Editing a minibinder against an SCP-like extracellular protein

The starting design was a 68-residue minibinder that laid its last strand, strand 5, alongside a strand of its target, an SCP-like extracellular protein from Alphaproteobacteria. All structures and binding effects described here were computed, not measured in a laboratory.

Target sequence: MMTAMLKAHNDARAEVGLPAVEWDAGLSAEALAYAQQLVANGRFEHSSGASRPNQGENLWAGTAGAFSFAQMAAGWVDEKRFFVAGIFPDVSSTGRWQDVGHYTQIIWRGTTKIGCGIASNNARDVLVCRYSPPGNFIGQRVF

Starting design: MKYRVILTEDETEELETLEEVIEFLEEYAEEYNEEEGEPIDQDFTVYGFQGQTWFIRITPEGNMIMKL

Modelled complex:
Amino acid sequence: MMTAMLKAHNDARAEVGLPAVEWDAGLSAEALAYAQQLVANGRFEHSSGASRPNQGENLWAGTAGAFSFAQMAAGWVDEKRFFVAGIFPDVSSTGRWQDVGHYTQIIWRGTTKIGCGIASNNARDVLVCRYSPPGNFIGQRVF
Amino acid sequence: MKYRVILTEDETEELETLEEVIEFLEEYAEEYNEEEGEPIDQDFTVYGFQGQTWFIRITPEGNMIMKL
């Protein structure tokens, strides 16, 4: 998990001239705890901002056992096909920042740390990644 | 509350739960595969009542769900 997530993030960041992010065990432990909650509750939604102060969050779910970690991260990175460099939230050719928001967090200049966790049931794998400092601030350049 | 699935520019479907959306798209994919003779690999945008957005990709391996 760690190696695949770091590679996907840092390859995307290198494409736009950014330094690599580093793995953070604290973020990974919190991401795992939240992934476990999503699986246990049968929900798929972002944690509240109050529960993750100064952290960004990317979520992925899919058919259990069907996807590699590289494929999970590719689902986020592939949003770059709609990305337009600029000032958040005016960063999507679709007119909707939500169409690129996972990707803009991945390539967010101010983000230095990542941690991810995965939980599963019979139906789904649920991946959570947490980022510090958080990205996707209105009025700031992505990179 | 309702979820709106964007099938085409002019074609949408409304469903009551995210699970119903996933089931609908799985059925859509089965019909597509039978009619076209090829596996579907498509992205779908889903809007929730409170402005939430999901992206659902249906592939031969399974489905993916991403939330912003």
């Amino acid at each position: 998990m760690m190696t695949a997530m770091l590679k996907a993030h840092n390859d995307a960041r290198a494409e736009v001239g950014l330094p690599a992010v580093e793995w953070d065990a604290g973020l990974s432990a919190e991401a795992l705890a939240y992934a476990q909650q999503l699986v246990a509750n049968g929900r798929f939604e972002h944690s509240s901002g109050a529960s993750r102060p100064n952290q960004g969050e990317n979520l992925w779910a899919g058919t259990a056992g069907a996807f590699s970690f590289a494929q999970m991260a590719a689902g986020w990175v592939d949003e770059k096909r709609f990305f337009v460099a600029g000032i958040f939230p005016d960063v999507s050719s679709t007119g909707r920042w939500q169409d690129v928001g996972h990707y803009t967090q991945i390539i967010w200049r101010g983000t230095t740390k990542i941690g991810c966790g995965i939980a599963s049931n019979n139906a789904r794998d649920v991946l959570v990644c947490r980022y510090s400092p958080p990205g996707n601030f209105i009025g700031q350049r992505v990179f | 509350m309702k979820y709106r699935v964007i099938l085409t520019e002019d074609e949408t479907e409304e469903l009551e739960t995210l699970e119903e959306v996933i089931e609908f798209l799985e059925e859509y994919a089965e019909e597509y595969n039978e009619e076209e003779g090829e596996p579907i690999d498509q992205d779908f945008t889903v809007y929730g009542f409170q402005g939430q957005t999901w992206f659902i990709r249906i592939t031969p391996e399974g489905n993916m769900i991403m939330k912003l």

Binder Asn63 and Ile65 formed backbone hydrogen bonds with target Thr63 and Ala61, while binder Met64 and Met66 rested against target Trp60. On neighboring strand 4, binder Trp54 met target Phe44, and binder Phe55 met target Gln98 and Asp99. Each mutant was made from, and compared with, the best design so far, called the template.

The edit p.Lys67Ile replaced a binder lysine that touched target Phe44 and Leu59 and hydrogen-bonded through its backbone to target His46 and His102. Predicted affinity was about the same. The mutant could not be placed reliably, so its contacts offered no explanation.

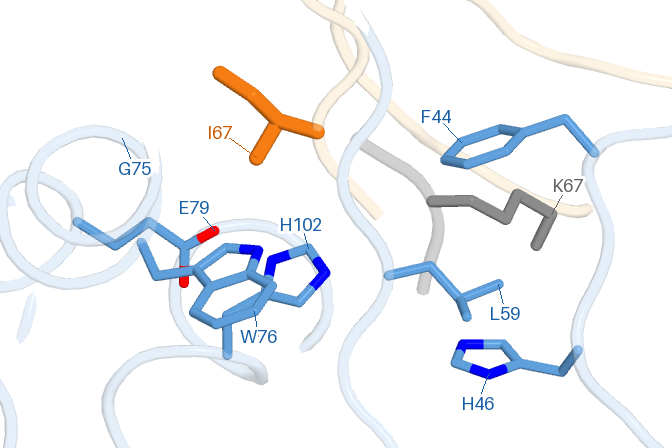
The p.Lys67Ile mutant laid onto the template's pose, with the old side chain gray, the new one orange and target residues, including Phe44 and Leu59, blue. In every panel, a dashed line is a polar contact in that particular model; the description keeps to bonds found in a majority of the models.

In p.Lys67His, the same lysine beside target Phe44 gave way to an imidazole ring. The calculation had no clear preference. The binder adopted a different pose, with its His67 hydrogen-bonded to target Arg52.

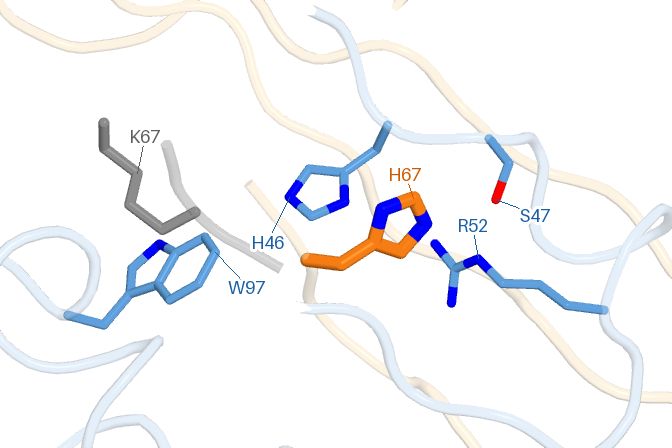
The edit p.Lys67His near target His46, Arg52 and Trp97, with the old binder laid onto the new pose.

Binder Asn63, paired with target Thr63, became hydrophobic in p.Asn63Leu. The mutant was a comparable predicted binder. Although binder Tyr47 left target Arg96, the bonds to target Thr63 survived, presumably because they relied on the binder's backbone.

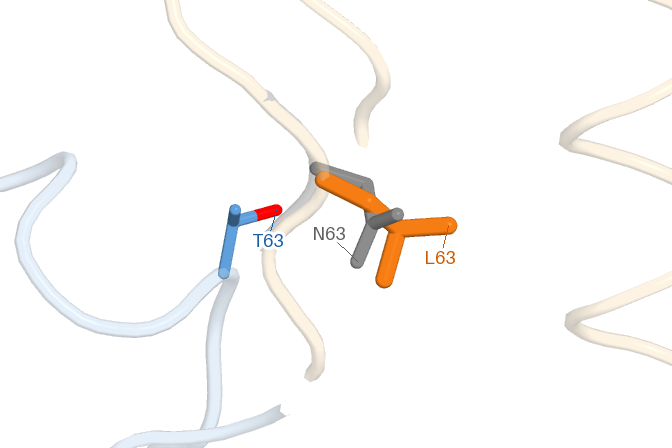
The edit p.Asn63Leu beside target Thr63.

The edit p.Met66Tyr put a ring where methionine had lain against target Trp60, Gly75 and Trp76. The modelled interface deteriorated. No dependable pose emerged; perhaps rigid tyrosine could not fit a space that suited flexible methionine.

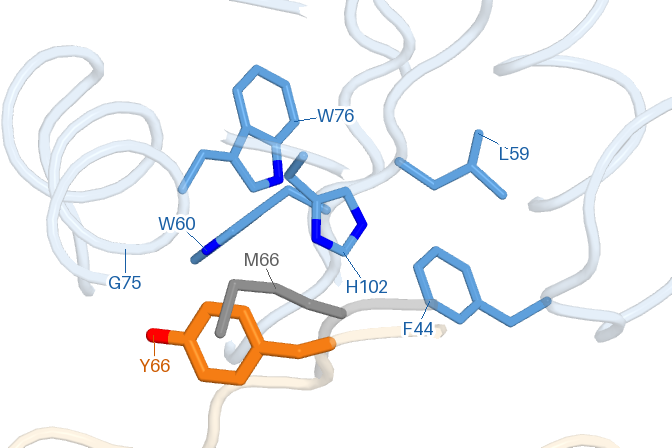
The edit p.Met66Tyr with target Trp60, Gly75 and Trp76.

With p.Lys67Trp, a bulky indole replaced the lysine touching target Phe44 and Leu59. Predicted affinity hardly moved. The binder's placement was uncertain, leaving tryptophan's role unknown.

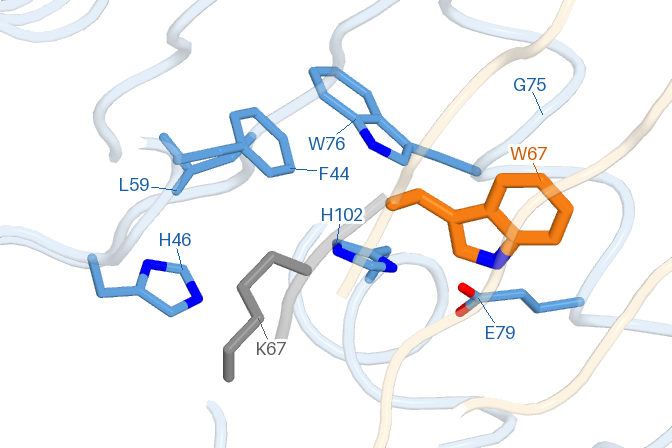
The p.Lys67Trp mutant laid onto the template's pose near target Phe44 and Leu59.

The edit p.Glu61Val removed the charge from a binder loop residue resting on target Phe67. It was neither favored nor disfavored by the calculation. Valine kept that contact, and binder Asn63 gained a hydrogen bond to target Arg124, without evident benefit.

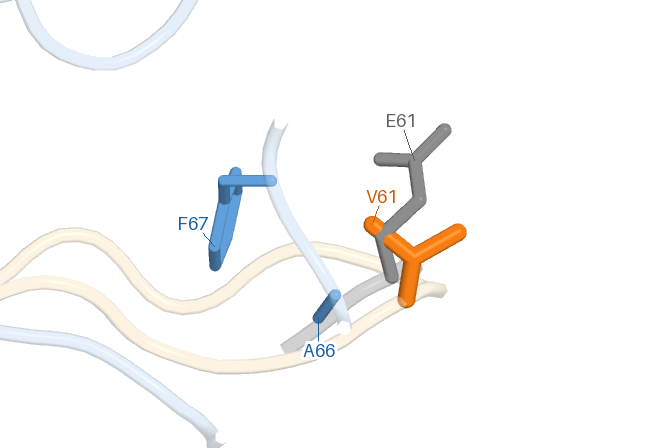
The edit p.Glu61Val beside target Ala66 and Phe67.

In p.Glu61Thr, that glutamate on target Phe67 became a small polar residue. Predicted binding stayed level. Threonine only grazed target Ala66 and Phe67, suggesting that this loop contact contributed little.

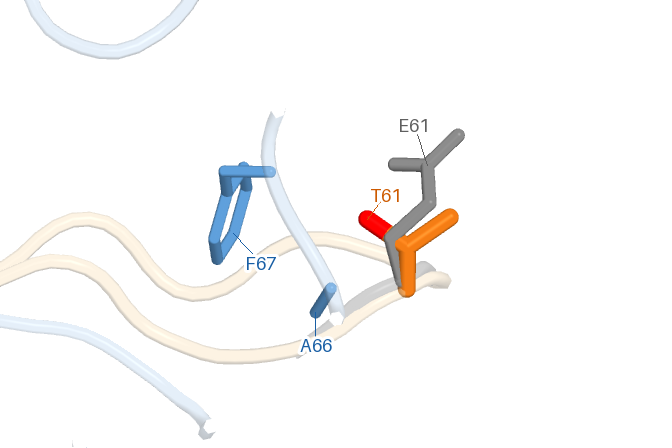
The edit p.Glu61Thr beside target Ala66 and Phe67.

The edit p.Lys67Met substituted an uncharged, flexible chain for the lysine against target Phe44 and Leu59. The calculation rated the two designs about equally. The binder sat differently, its methionine just brushing target His46, Arg52 and Trp97. Lysine thus seemed dispensable in this template.

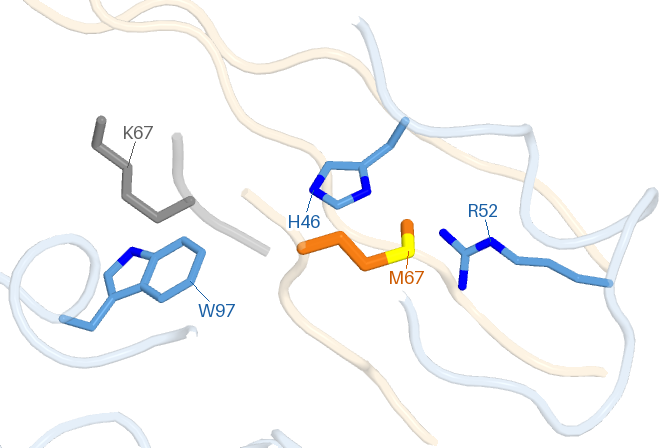
The edit p.Lys67Met near target His46, Arg52 and Trp97, with the old binder laid onto the new pose.

Binder Met64, which lay on target Trp60 and Phe67, was shortened by p.Met64Asn. The mutant was a poorer predicted binder. It had no well-defined pose, but a short polar amide would plausibly cover those aromatic rings less well.

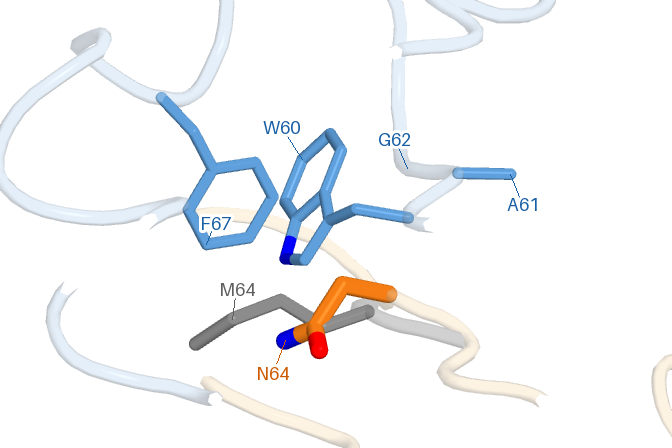
The edit p.Met64Asn with target Trp60 and Phe67.

On strand 4, p.Arg57Pro replaced an arginine that formed a salt bridge with target Asp78 and lay near the like-charged target Arg81. Predicted affinity was lower, and no pose could be trusted. Proline lacks both the charge and a backbone amide hydrogen, so it may have disturbed the strand besides removing the bridge.

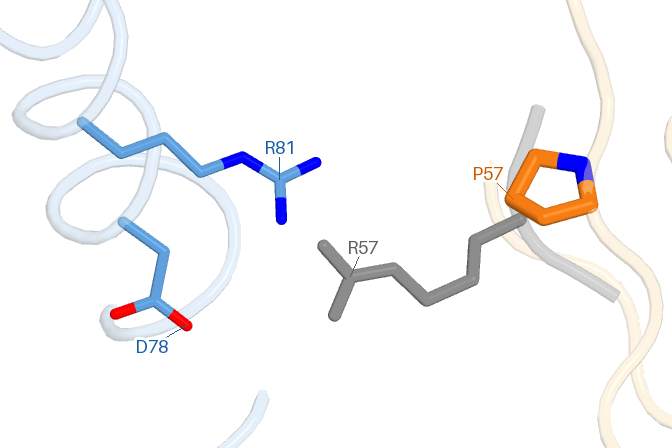
The edit p.Arg57Pro with target Asp78 and Arg81.

The starting design was still the template when p.Leu68Tyr changed its terminal leucine, which touched target Gln98, Gly101 and His102. The modelled interface improved greatly, and this mutant became the template. In a shifted pose, binder Tyr68 lay against target Phe44, Glu45, His46 and Leu59, while its backbone hydrogen-bonded to target His46, His102 and the backbone of Leu59.

In effect, strand 5 had slid by a residue, with Tyr68 taking the former place of binder Lys67. Binder Leu18 gained contact with target Arg43, and binder Thr45 a hydrogen bond to target Arg96, although binder Asp43 lost its salt bridge to target Arg81. The gain probably reflected the whole rearrangement, including a well-seated ring and longer strand pairing.

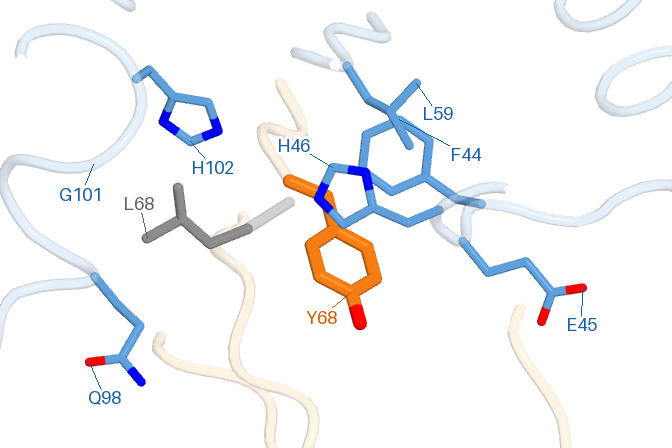
The edit p.Leu68Tyr with target Phe44, Glu45, His46, Leu59 and His102.

Binder Asn63 now rested on target Thr63 and Phe67, and p.Asn63His enlarged it. The calculation strongly disfavored this edit. Histidine hydrogen-bonded to target Thr63 and Arg124, but the pose shifted and it took over the backbone pairing with Thr63 from binder Met64. The new bonds apparently could not compensate for a disturbed strand alignment.

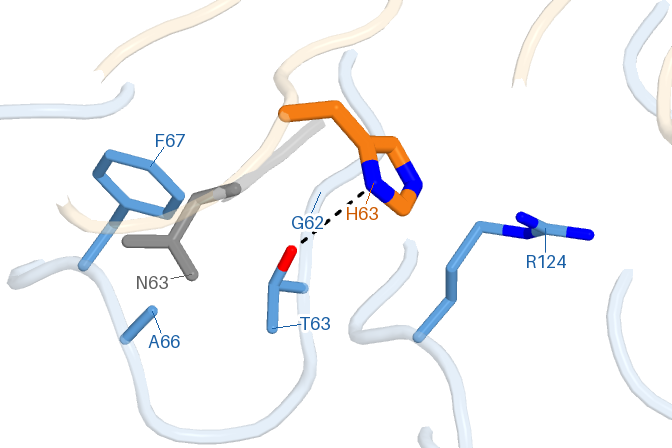
The edit p.Asn63His with target Thr63, Phe67 and Arg124.

The edit p.Lys67Ile was then made in this template, where the lysine touched target Trp76, hydrogen-bonded to the backbone of target Gly75 and formed a salt bridge with target Glu79. Predicted affinity was far lower, with no reliable placement. Isoleucine's side chain can make neither polar interaction, which may explain why a once neutral edit was now costly.

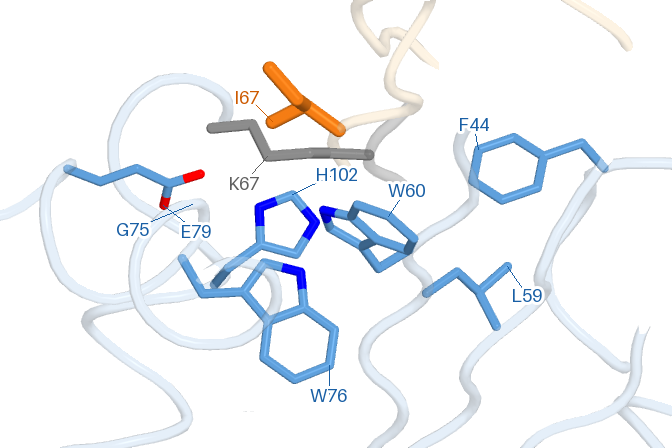
The p.Lys67Ile mutant laid onto the template's pose near target Gly75, Trp76 and Glu79.

In p.Ile65Lys, a charged residue replaced the isoleucine covering target Trp60 and Phe67. The result was a poorer predicted binder. Lysine reached the same rings, but binder Thr45 and Tyr47 lost their hydrogen bonds to target Arg96. A charge probably suited this hydrophobic patch less well.

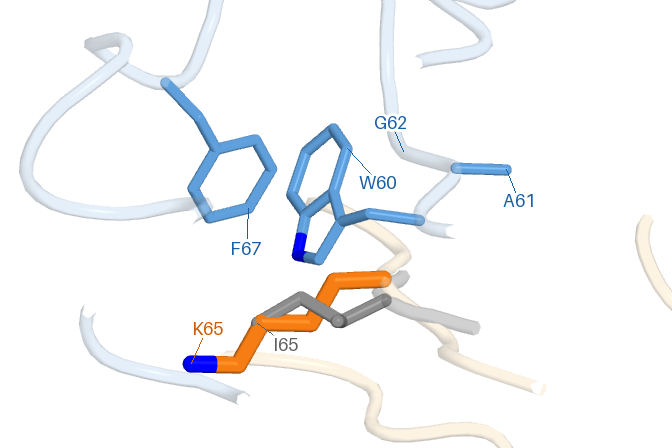
The edit p.Ile65Lys with target Trp60 and Phe67.

The edit p.Tyr68Phe removed the hydroxyl from the ring lying against target Phe44, Glu45, His46 and Leu59. The modelled interface deteriorated sharply. Phenylalanine kept those neighbors and the backbone bond to target His102, but lost those to target His46 and Leu59. The hydroxyl may have helped position the terminus indirectly, since no bond of its own had been identified.

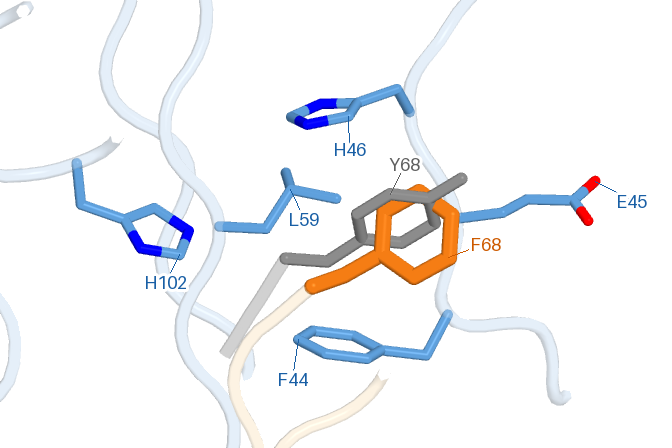
The edit p.Tyr68Phe with target Phe44, His46, Leu59 and His102.

Binder Asp10, a loop residue with no lasting target contact, was lengthened by p.Asp10Glu. Predicted affinity was higher, and the edit joined p.Leu68Tyr in the template. Glutamate made no consistent contact either, so the interface did not explain the gain.

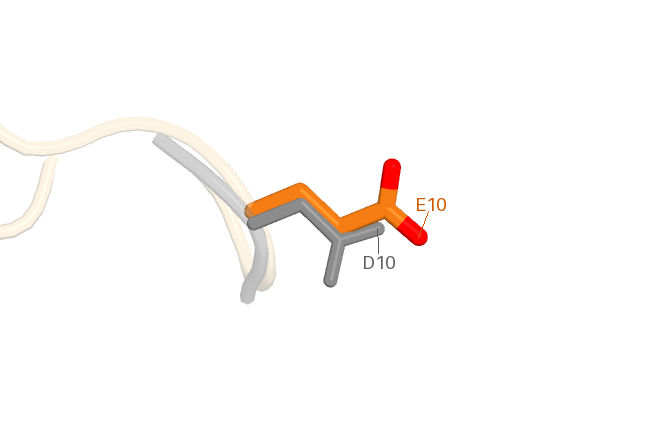
The edit p.Asp10Glu, with no target residue close enough to draw.

On strand 4, p.Gln52Glu added a negative charge at a position that did not regularly meet the target. Predicted binding was essentially unchanged, and the template was kept. Glutamate likewise stayed unengaged, probably leaving the charge little to act on.

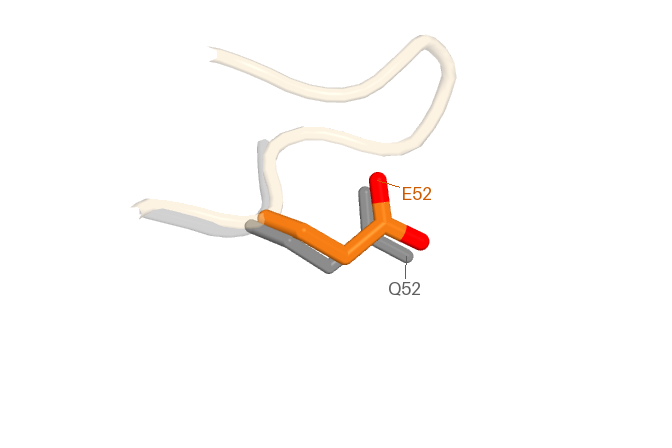
The edit p.Gln52Glu, with no target residue near enough to show.

The edit p.Phe55Ala removed the strand 4 ring that lay across target Arg96, Gln98 and Asp99. This mutant was a much poorer predicted binder. Alanine held no persistent contact, and binder Thr53 parted from target Gln98, suggesting that the ring had supported this side of the interface.

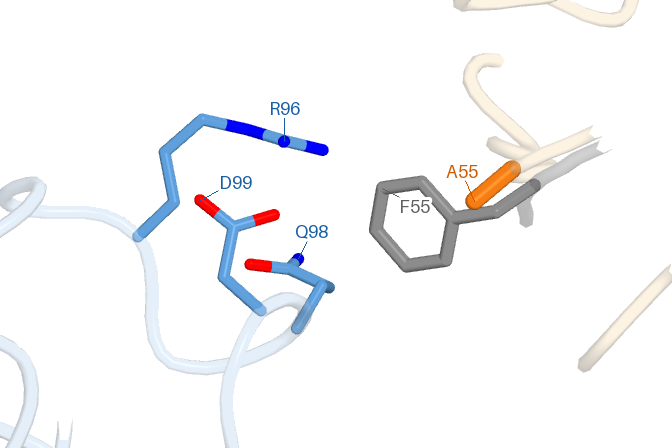
The edit p.Phe55Ala with target Arg96, Gln98 and Asp99.

The best design overall was p.Asp10Glu/p.Leu68Tyr, a far better predicted binder than the start, with a confidently modelled interface.

Final design: MKYRVILTEEETEELETLEEVIEFLEEYAEEYNEEEGEPIDQDFTVYGFQGQTWFIRITPEGNMIMKY

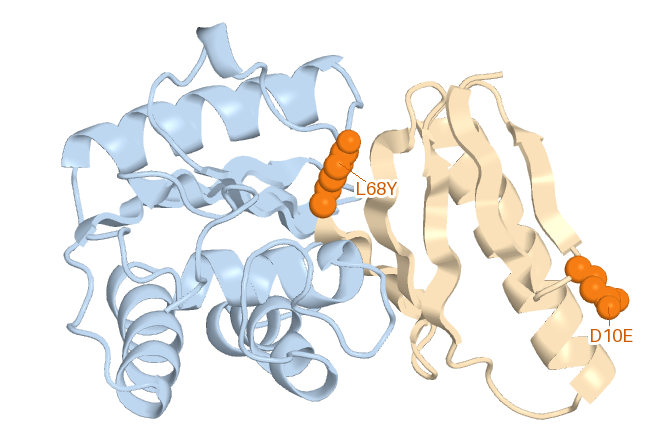
The final complex, with the target pale blue, the binder pale orange and the side chains changed by p.Asp10Glu/p.Leu68Tyr as orange spheres.

For this target, the predictions favored a binder strand whose residues 64, 66 and 68 paired with the backbone of target Thr63, Ala61 and Leu59. Along it, they preferred tyrosine at 68 against target Phe44 and His46, lysine at 67 reaching target Glu79, a hydrophobic residue at 65 over target Trp60 and Phe67, and asparagine over histidine at 63. Beside it, they favored a large side chain such as phenylalanine at binder position 55, against the target loop bearing Arg96.

The contacts of binder Leu18 with target Arg43 and binder Thr45 with target Arg96 vanished in several disfavored mutants, although neither was tested alone. In the favored alignment, the predictions argued against removing the terminal hydroxyl, the salt-bridging lysine or the ring at 55, and against placing a charge on the aromatic patch. In the starting alignment, they disfavored asparagine on that same patch, tyrosine at binder position 66 and proline within strand 4.